Engineer: A target leucine lies amid the nanobody's loops, with acidic residues nearby. The target is a response regulator from Alphaproteobacteria.

Target sequence: MARELEIAVIDDDESFRVALVESLQSLGYQAVGFSSAEEYIESPQSRLFDCLVSDIHMPGVTGWDLITHMAGEGEGVPIILITGRSDRSFEAKANAAGAVSLLRKPFEINELVRHIETAVQE

Starting nanobody: EVQLVESGGGLVQPGGSLTLSCAASGSSVSLITMAWYRQAPGKKRELVAGINRSGRTYYMDSVKGRFTISRDNAKNSVYLQMNSLRAEDTAVYYCTAFLLLPGETKMDEYWGQGTLVTVSS

Modelled complex:
């Protein structure tokens, strides 16, 4: 059941994005990559993913802006934020913005999987 | 090659009901997301309802409570039950399906030919 989940990975860093998508796919997830938040928002599937994994620091629409956009639509697609920076305020900001969790790069794939599985449970 | 065949369109009075069906045939790749779009004359195509492989659904606001999307994964089919139809629901309805091919990080998108729904008194 959990391995039928559709996961969007949003990150402008192609090497990281492709590697993460491939790692999730090897574990049985239906993972799809987006190179920007704009590409995700414009996608016809954007409301139909089970979980989003988004980098915070992207050109144009940031991960922060993406959370605001998704909250405005009223749909409860859980969002996990990821960041390469160690700013202690980001965890509080992520929770306040409505993200399910925040992970810092580098992380183990099993850590992300635990966050995904927790986020999609009802 | 995946082919999508819609059926169930027709002429119906306001307040009536229709069930649209869409069957996917062709290669044995797994479909992950299936959806219905519609396009009325002079308007942009819009997403009406969708359902992913795990059962998560989406409905546009104007159809919530009136339309129900469902799928049968064994038959690679999606259905749209349309109740309490209104004149503004008149449009060509398109079935869409998305699939992820092995080794790809992007979904491929497939569309049916469309089925006309006319709601007229």
């Amino acid at each position: 059941m959990a391995r039928e989940l559709e996961i969007a990975v949003i990150d402008d860093d192609e090497s990281f994005r492709v590697a993460l998508v491939e790692s999730l796919q090897s574990l049985g997830y239906q993972a799809v990559g987006f190179s920007s938040a704009e590409e995700y928002i414009e996608s016809p599937q954007s409301r139909l993913f089970d979980c989003l994994v988004s980098d915070i620091h992207m050109p144009g629409v940031t991960g922060w802006d993406l959370i605001t956009h998704m909250a405005g639509e009223g749909e409860g697609v859980p969002i996990i934020l990821i960041t390469g920076r160690s700013d202690r305020s980001f965890e509080a900001k992520a929770n306040a913005a409505g993200a399910v969790s925040l992970l810092r790069k580098p992380f183990e794939i099993n850590e992300l999987v635990r966050h995904i599985e927790t986020a999609v449970q009802e | 090659e995946v082919q999508l065949v819609e059926s169930g369109g027709g002429l119906v009075q306001p307040g009536g009901s229709l069930t649209l069906s869409c069957a996917a045939s062709g290669s044995s790749v797994s479909l992950i997301t299936m959806a219905w779009y519609r396009q009325a004359p002079g308007k942009k195509r819009e997403l009406v309802a969708g359902i992913n492989r795990s059962g998560r659904t989406y409905y546009m606001d104007s159809v919530k409570g009136r339309f129900t999307i469902s799928r049968d994964n064994a038959k690679n089919s999606v259905y749209l039950q349309m109740n309490s139809l209104r004149a503004e629901d008149t449009a060509v309805y398109y079935c869409t399906a998305f699939l992820l091919l092995p080794g790809e990080t992007k979904m491929d998108e497939y569309w049916g030919q469309g089925t006309l729904v006319t709601v007229s008194s």

How do they meet?

Analyst: That leucine, L48, touches binder T33, N52 and Y58. CDR1 and CDR2 also reach target E6, while CDR3 covers V21, V32 and P44. Numbering is sequential, with no antibody scheme. All structures and binding effects here are computed, and none is measured.

Engineer: What does G50I in the binder's CDR2 do?

Analyst: It is predicted to weaken binding. G50 only grazes target L48, and the isoleucine variant cannot be placed reliably. There may be too little room for a side chain.

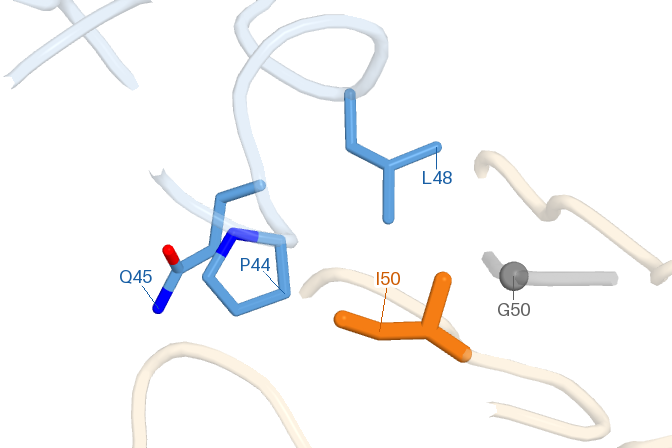
G50I near target P44, Q45 and L48, with the old side chain gray, the new one orange and target residues blue. Only one of the repeated predictions is pictured each time, with dashes for its possible hydrogen bonds; the discussion ignores those that don't recur across predictions.

Engineer: And L31D in CDR1?

Analyst: A large predicted gain, making this the reference. Neither residue contacts the target steadily, so there is no direct explanation. Elsewhere, binder Y37, L47 and R53 settle against target P44, R47 and E6 respectively, while binder I32 leaves E6 and Q30.

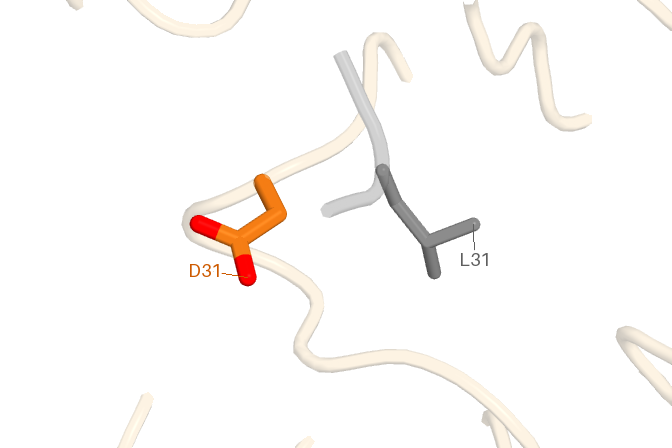
L31D, with no target residue close enough to draw.

Engineer: How about L100E in CDR3?

Analyst: It is predicted to be tolerated, with no real change, so the reference stays. Leucine's packing against target Q30 and V32 gives way to a hydrogen bond with Q25, perhaps an even trade.

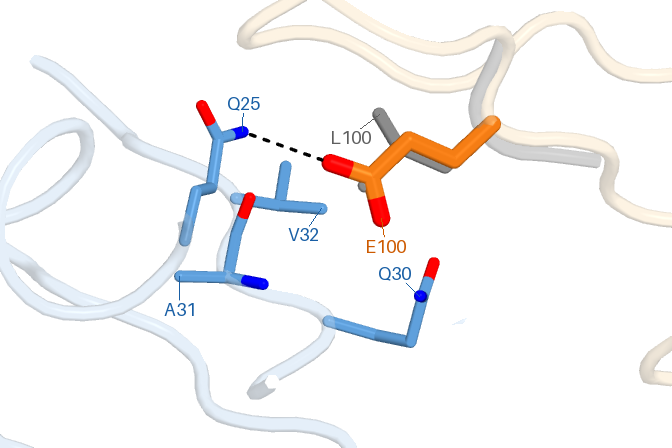
L100E beside target Q25, Q30, A31 and V32.

Engineer: What happens with S54Y in CDR2?

Analyst: That mutation is predicted to diminish binding. Serine rests against target L5 and hydrogen-bonds to D50. Tyrosine spreads over E4, L5, E6 and Q30 but loses that bond. The broader contact apparently cannot compensate, even with a new salt bridge from binder R56 to D50.

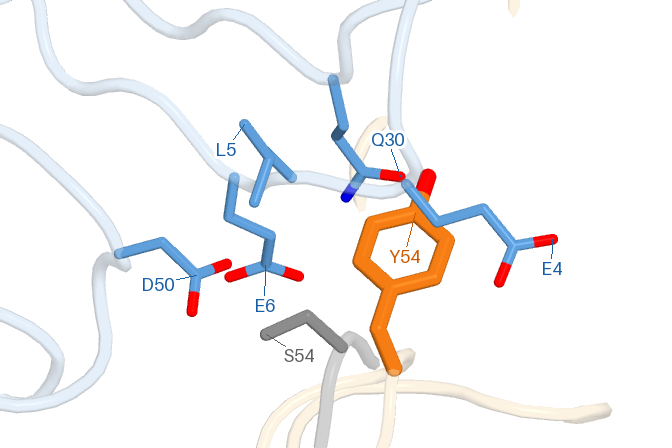
S54Y among target E4, L5, E6, Q30 and D50.

Engineer: And T57L, in the same loop?

Analyst: It is predicted to boost binding and joins L31D in the reference. Threonine has no stable target contact and leucine merely brushes E75, so the contacts explain little.

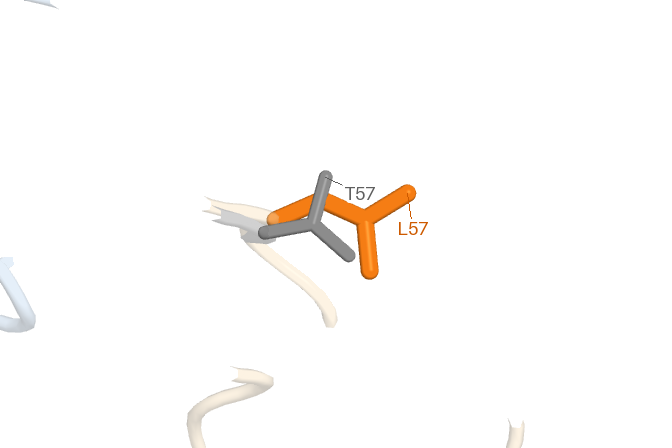
T57L, with no target residue within drawing range.

Engineer: What about the reversion D31L together with L101P in CDR3?

Analyst: Predicted binding is essentially unchanged, and the reference keeps D31 and L101. Neither position engages the target steadily, before or after. Proline might offset the reversion, or aspartate might matter less in this background. The pair cannot tell us which.

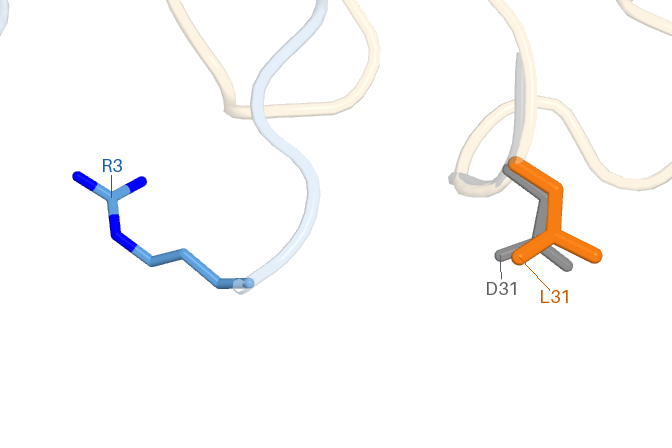
D31L near target R3.

Engineer: How does R56Q in CDR2 fare?

Analyst: It brings a predicted loss. Arginine hydrogen-bonds to the backbone of target R47 and G76 and lies against D50. Glutamine only skims D50 and E75. It probably lacks the reach and the array of hydrogen-bond donors needed to span those backbone sites.

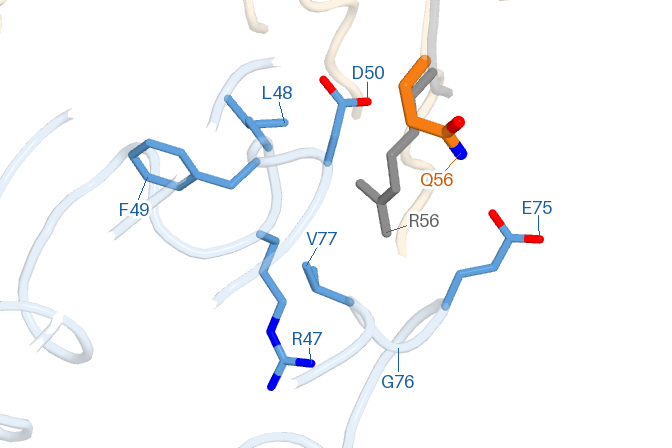
R56Q with target residues including R47, D50, E75 and G76.

Engineer: Suppose CDR2 takes both G50Y and Y58N?

Analyst: The pair is predicted to be severely damaging. In the reference, binder Y58 lies across target R47, L48 and G74, with G50 just reaching L48. The variant has no dependable bound arrangement. Crowding at 50 and lost aromatic packing at 58 are both plausible causes.

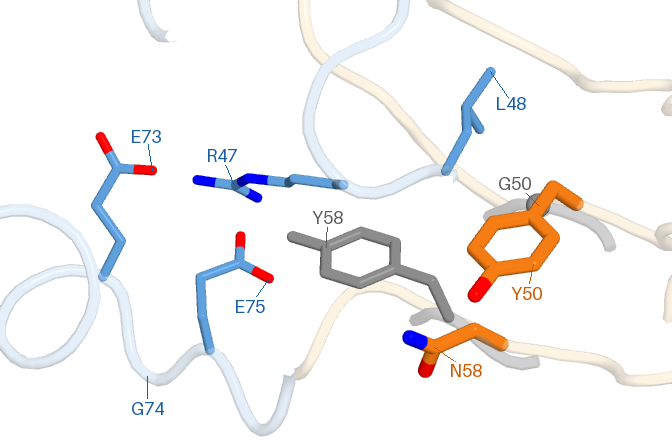
G50Y and Y58N near target R47, L48, E73, G74 and E75.

Engineer: What about T33K in CDR1 with R53D in CDR2?

Analyst: Together they are predicted to weaken binding sharply. Lysine replaces threonine's hydrogen bond to target E6 with a salt bridge, stays against L48 and bonds to its backbone. Aspartate retains the hydrogen bonds to E6 and Q30, but loses arginine's packing and puts negative charge beside target E4 and E6. Repulsion is a reasonable inference, though neither mutation is isolated.

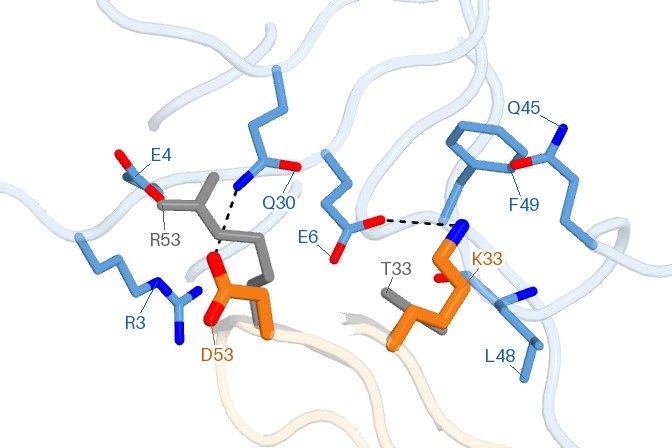
T33K and R53D with target residues including E4, E6, Q30 and L48.

Engineer: And I32L in CDR1 with T105I in CDR3?

Analyst: This variant is predicted to be advantageous, and both mutations enter the reference. Binder position 32 has no lasting target contact either way. I105, like threonine, touches target V21 and forms a backbone-to-backbone hydrogen bond with G33. A nonpolar side chain may suit that valine better, but the credit belongs to the pair.

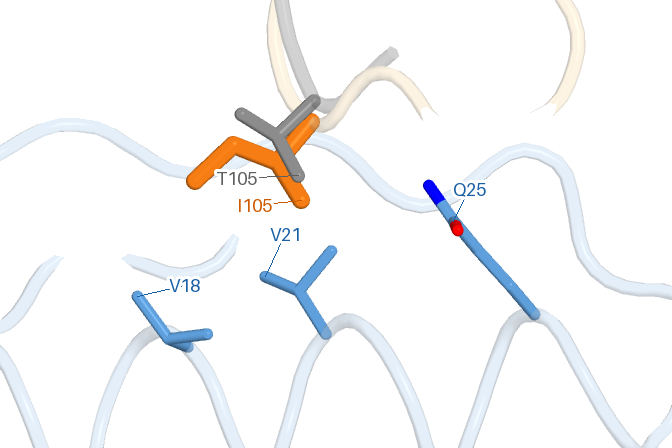
T105I beside target V18, V21 and Q25.

Engineer: What does F98L in CDR3 do?

Analyst: The predicted loss is large. Phenylalanine covers target P44, Q45 and L48, whereas leucine reaches only Q45. Being hydrophobic seems insufficient here, with the broad ring probably needed to span the patch.

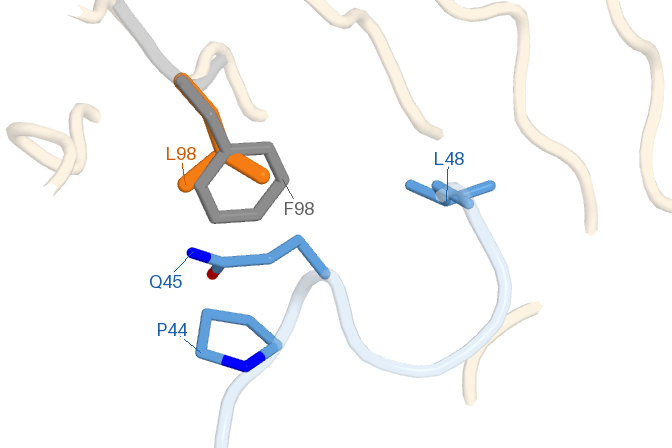
F98L facing target P44, Q45 and L48.

Engineer: How about S54W with L57Y, both in CDR2?

Analyst: They are predicted to diminish binding. Tryptophan lies against target E4 and L5 but gives up the D50 hydrogen bond, and tyrosine loses leucine's light touch on E75. Binder R53 also loses its salt bridge to E4. This resembles S54Y, although either mutation could contribute.

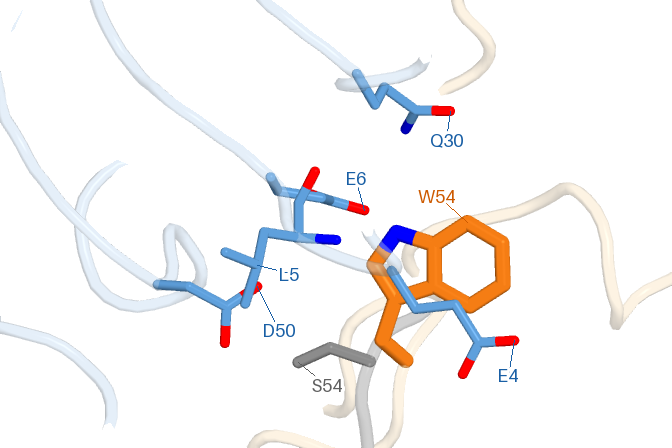
S54W among target E4, L5, E6, Q30 and D50.

Engineer: And L100W in CDR3?

Analyst: It is predicted to be damaging. Tryptophan keeps target Q30, adds Q25 and hydrogen-bonds to the A31 backbone, but leaves V32. The tolerated glutamate also leaves V32, so that alone is no explanation. The ring's bulk may fit poorly.

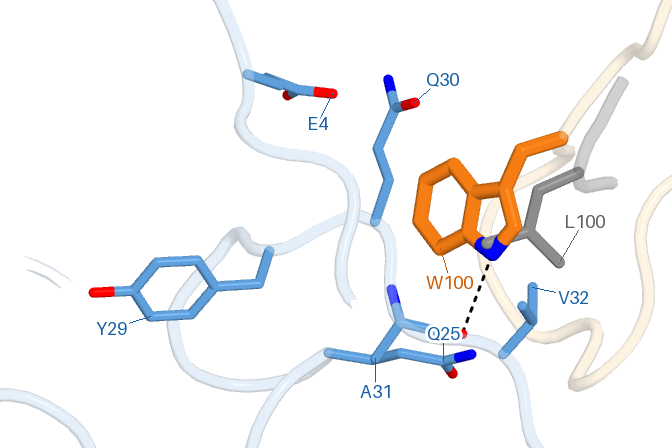
L100W with target residues including Q25, Q30, A31 and V32.

Engineer: What follows from R53H in CDR2?

Analyst: It is predicted to be tolerated without gain, so the reference keeps arginine. Histidine trades the salt bridge with target E4 for a hydrogen bond, rests against E4, E6 and Q30, and preserves the backbone bond to E6. A full positive charge appears dispensable.

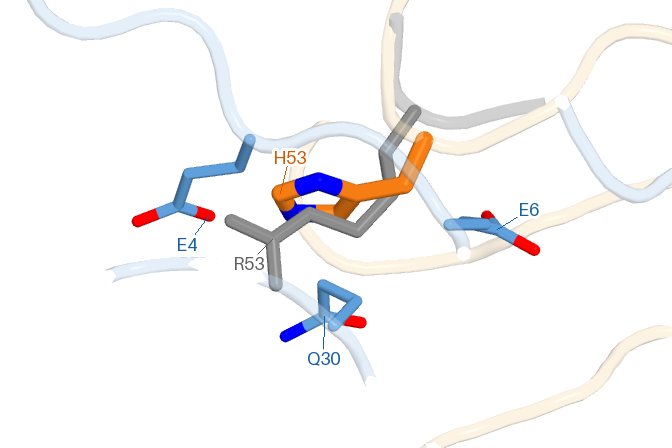
R53H beside target E4, E6 and Q30.

Engineer: And S54M, next door?

Analyst: Methionine is predicted to weaken binding. It touches target E4 and L5 but drops the D50 hydrogen bond, while binder R56 loses its bond to the target R47 backbone. Each larger replacement at 54 sacrifices the D50 bond, suggesting that a small hydroxyl suits this spot.

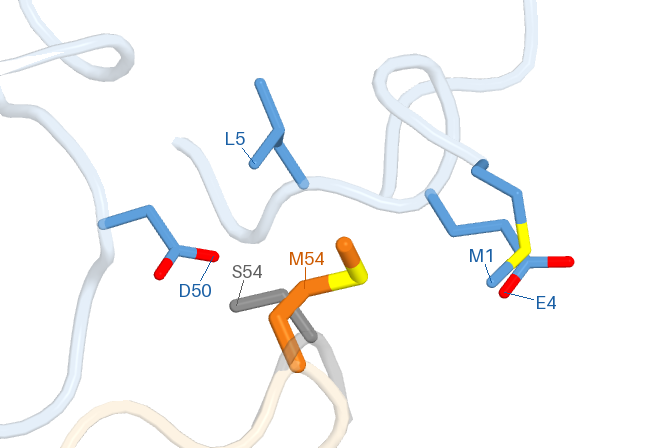
S54M near target M1, E4, L5 and D50.

Engineer: Which design comes out best overall?

Analyst: The one carrying L31D, I32L, T57L and T105I, a combination predicted to strengthen binding greatly over the start, with a confidently modelled interface.

Its sequence: EVQLVESGGGLVQPGGSLTLSCAASGSSVSDLTMAWYRQAPGKKRELVAGINRSGRLYYMDSVKGRFTISRDNAKNSVYLQMNSLRAEDTAVYYCTAFLLLPGEIKMDEYWGQGTLVTVSS

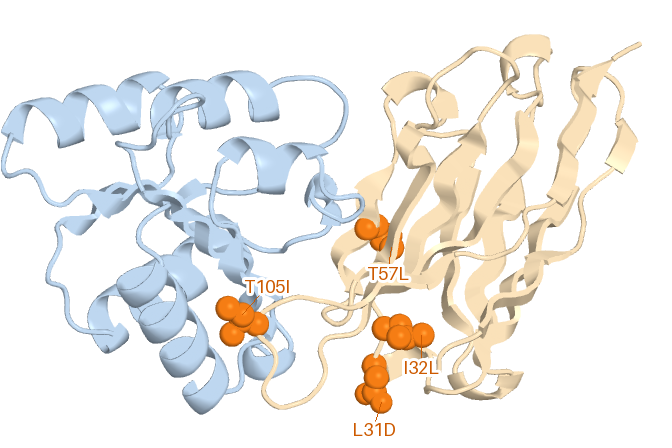
The final complex, with the target pale blue, the binder pale orange and side chains that differ from the start as orange spheres.

Engineer: So what does this target want from a binder?

Analyst: The predictions favor an aromatic ring at binder 98 over target P44, Q45 and L48, a small hydrogen-bonding residue at 54 for target D50, and arginine at 56 to reach the target backbone. They support keeping glycine at binder 50 and, less certainly, T33 and Y58 around target L48. Binder 53 accepts arginine or histidine, and 100 accepts leucine or glutamate. D31, L57 and the L32 and I105 pair are favored too, though their contacts do little to say why. The predictions discourage bulk at 50, 54 and 100, a smaller side chain at 98, and probably negative charge facing target E4 and E6.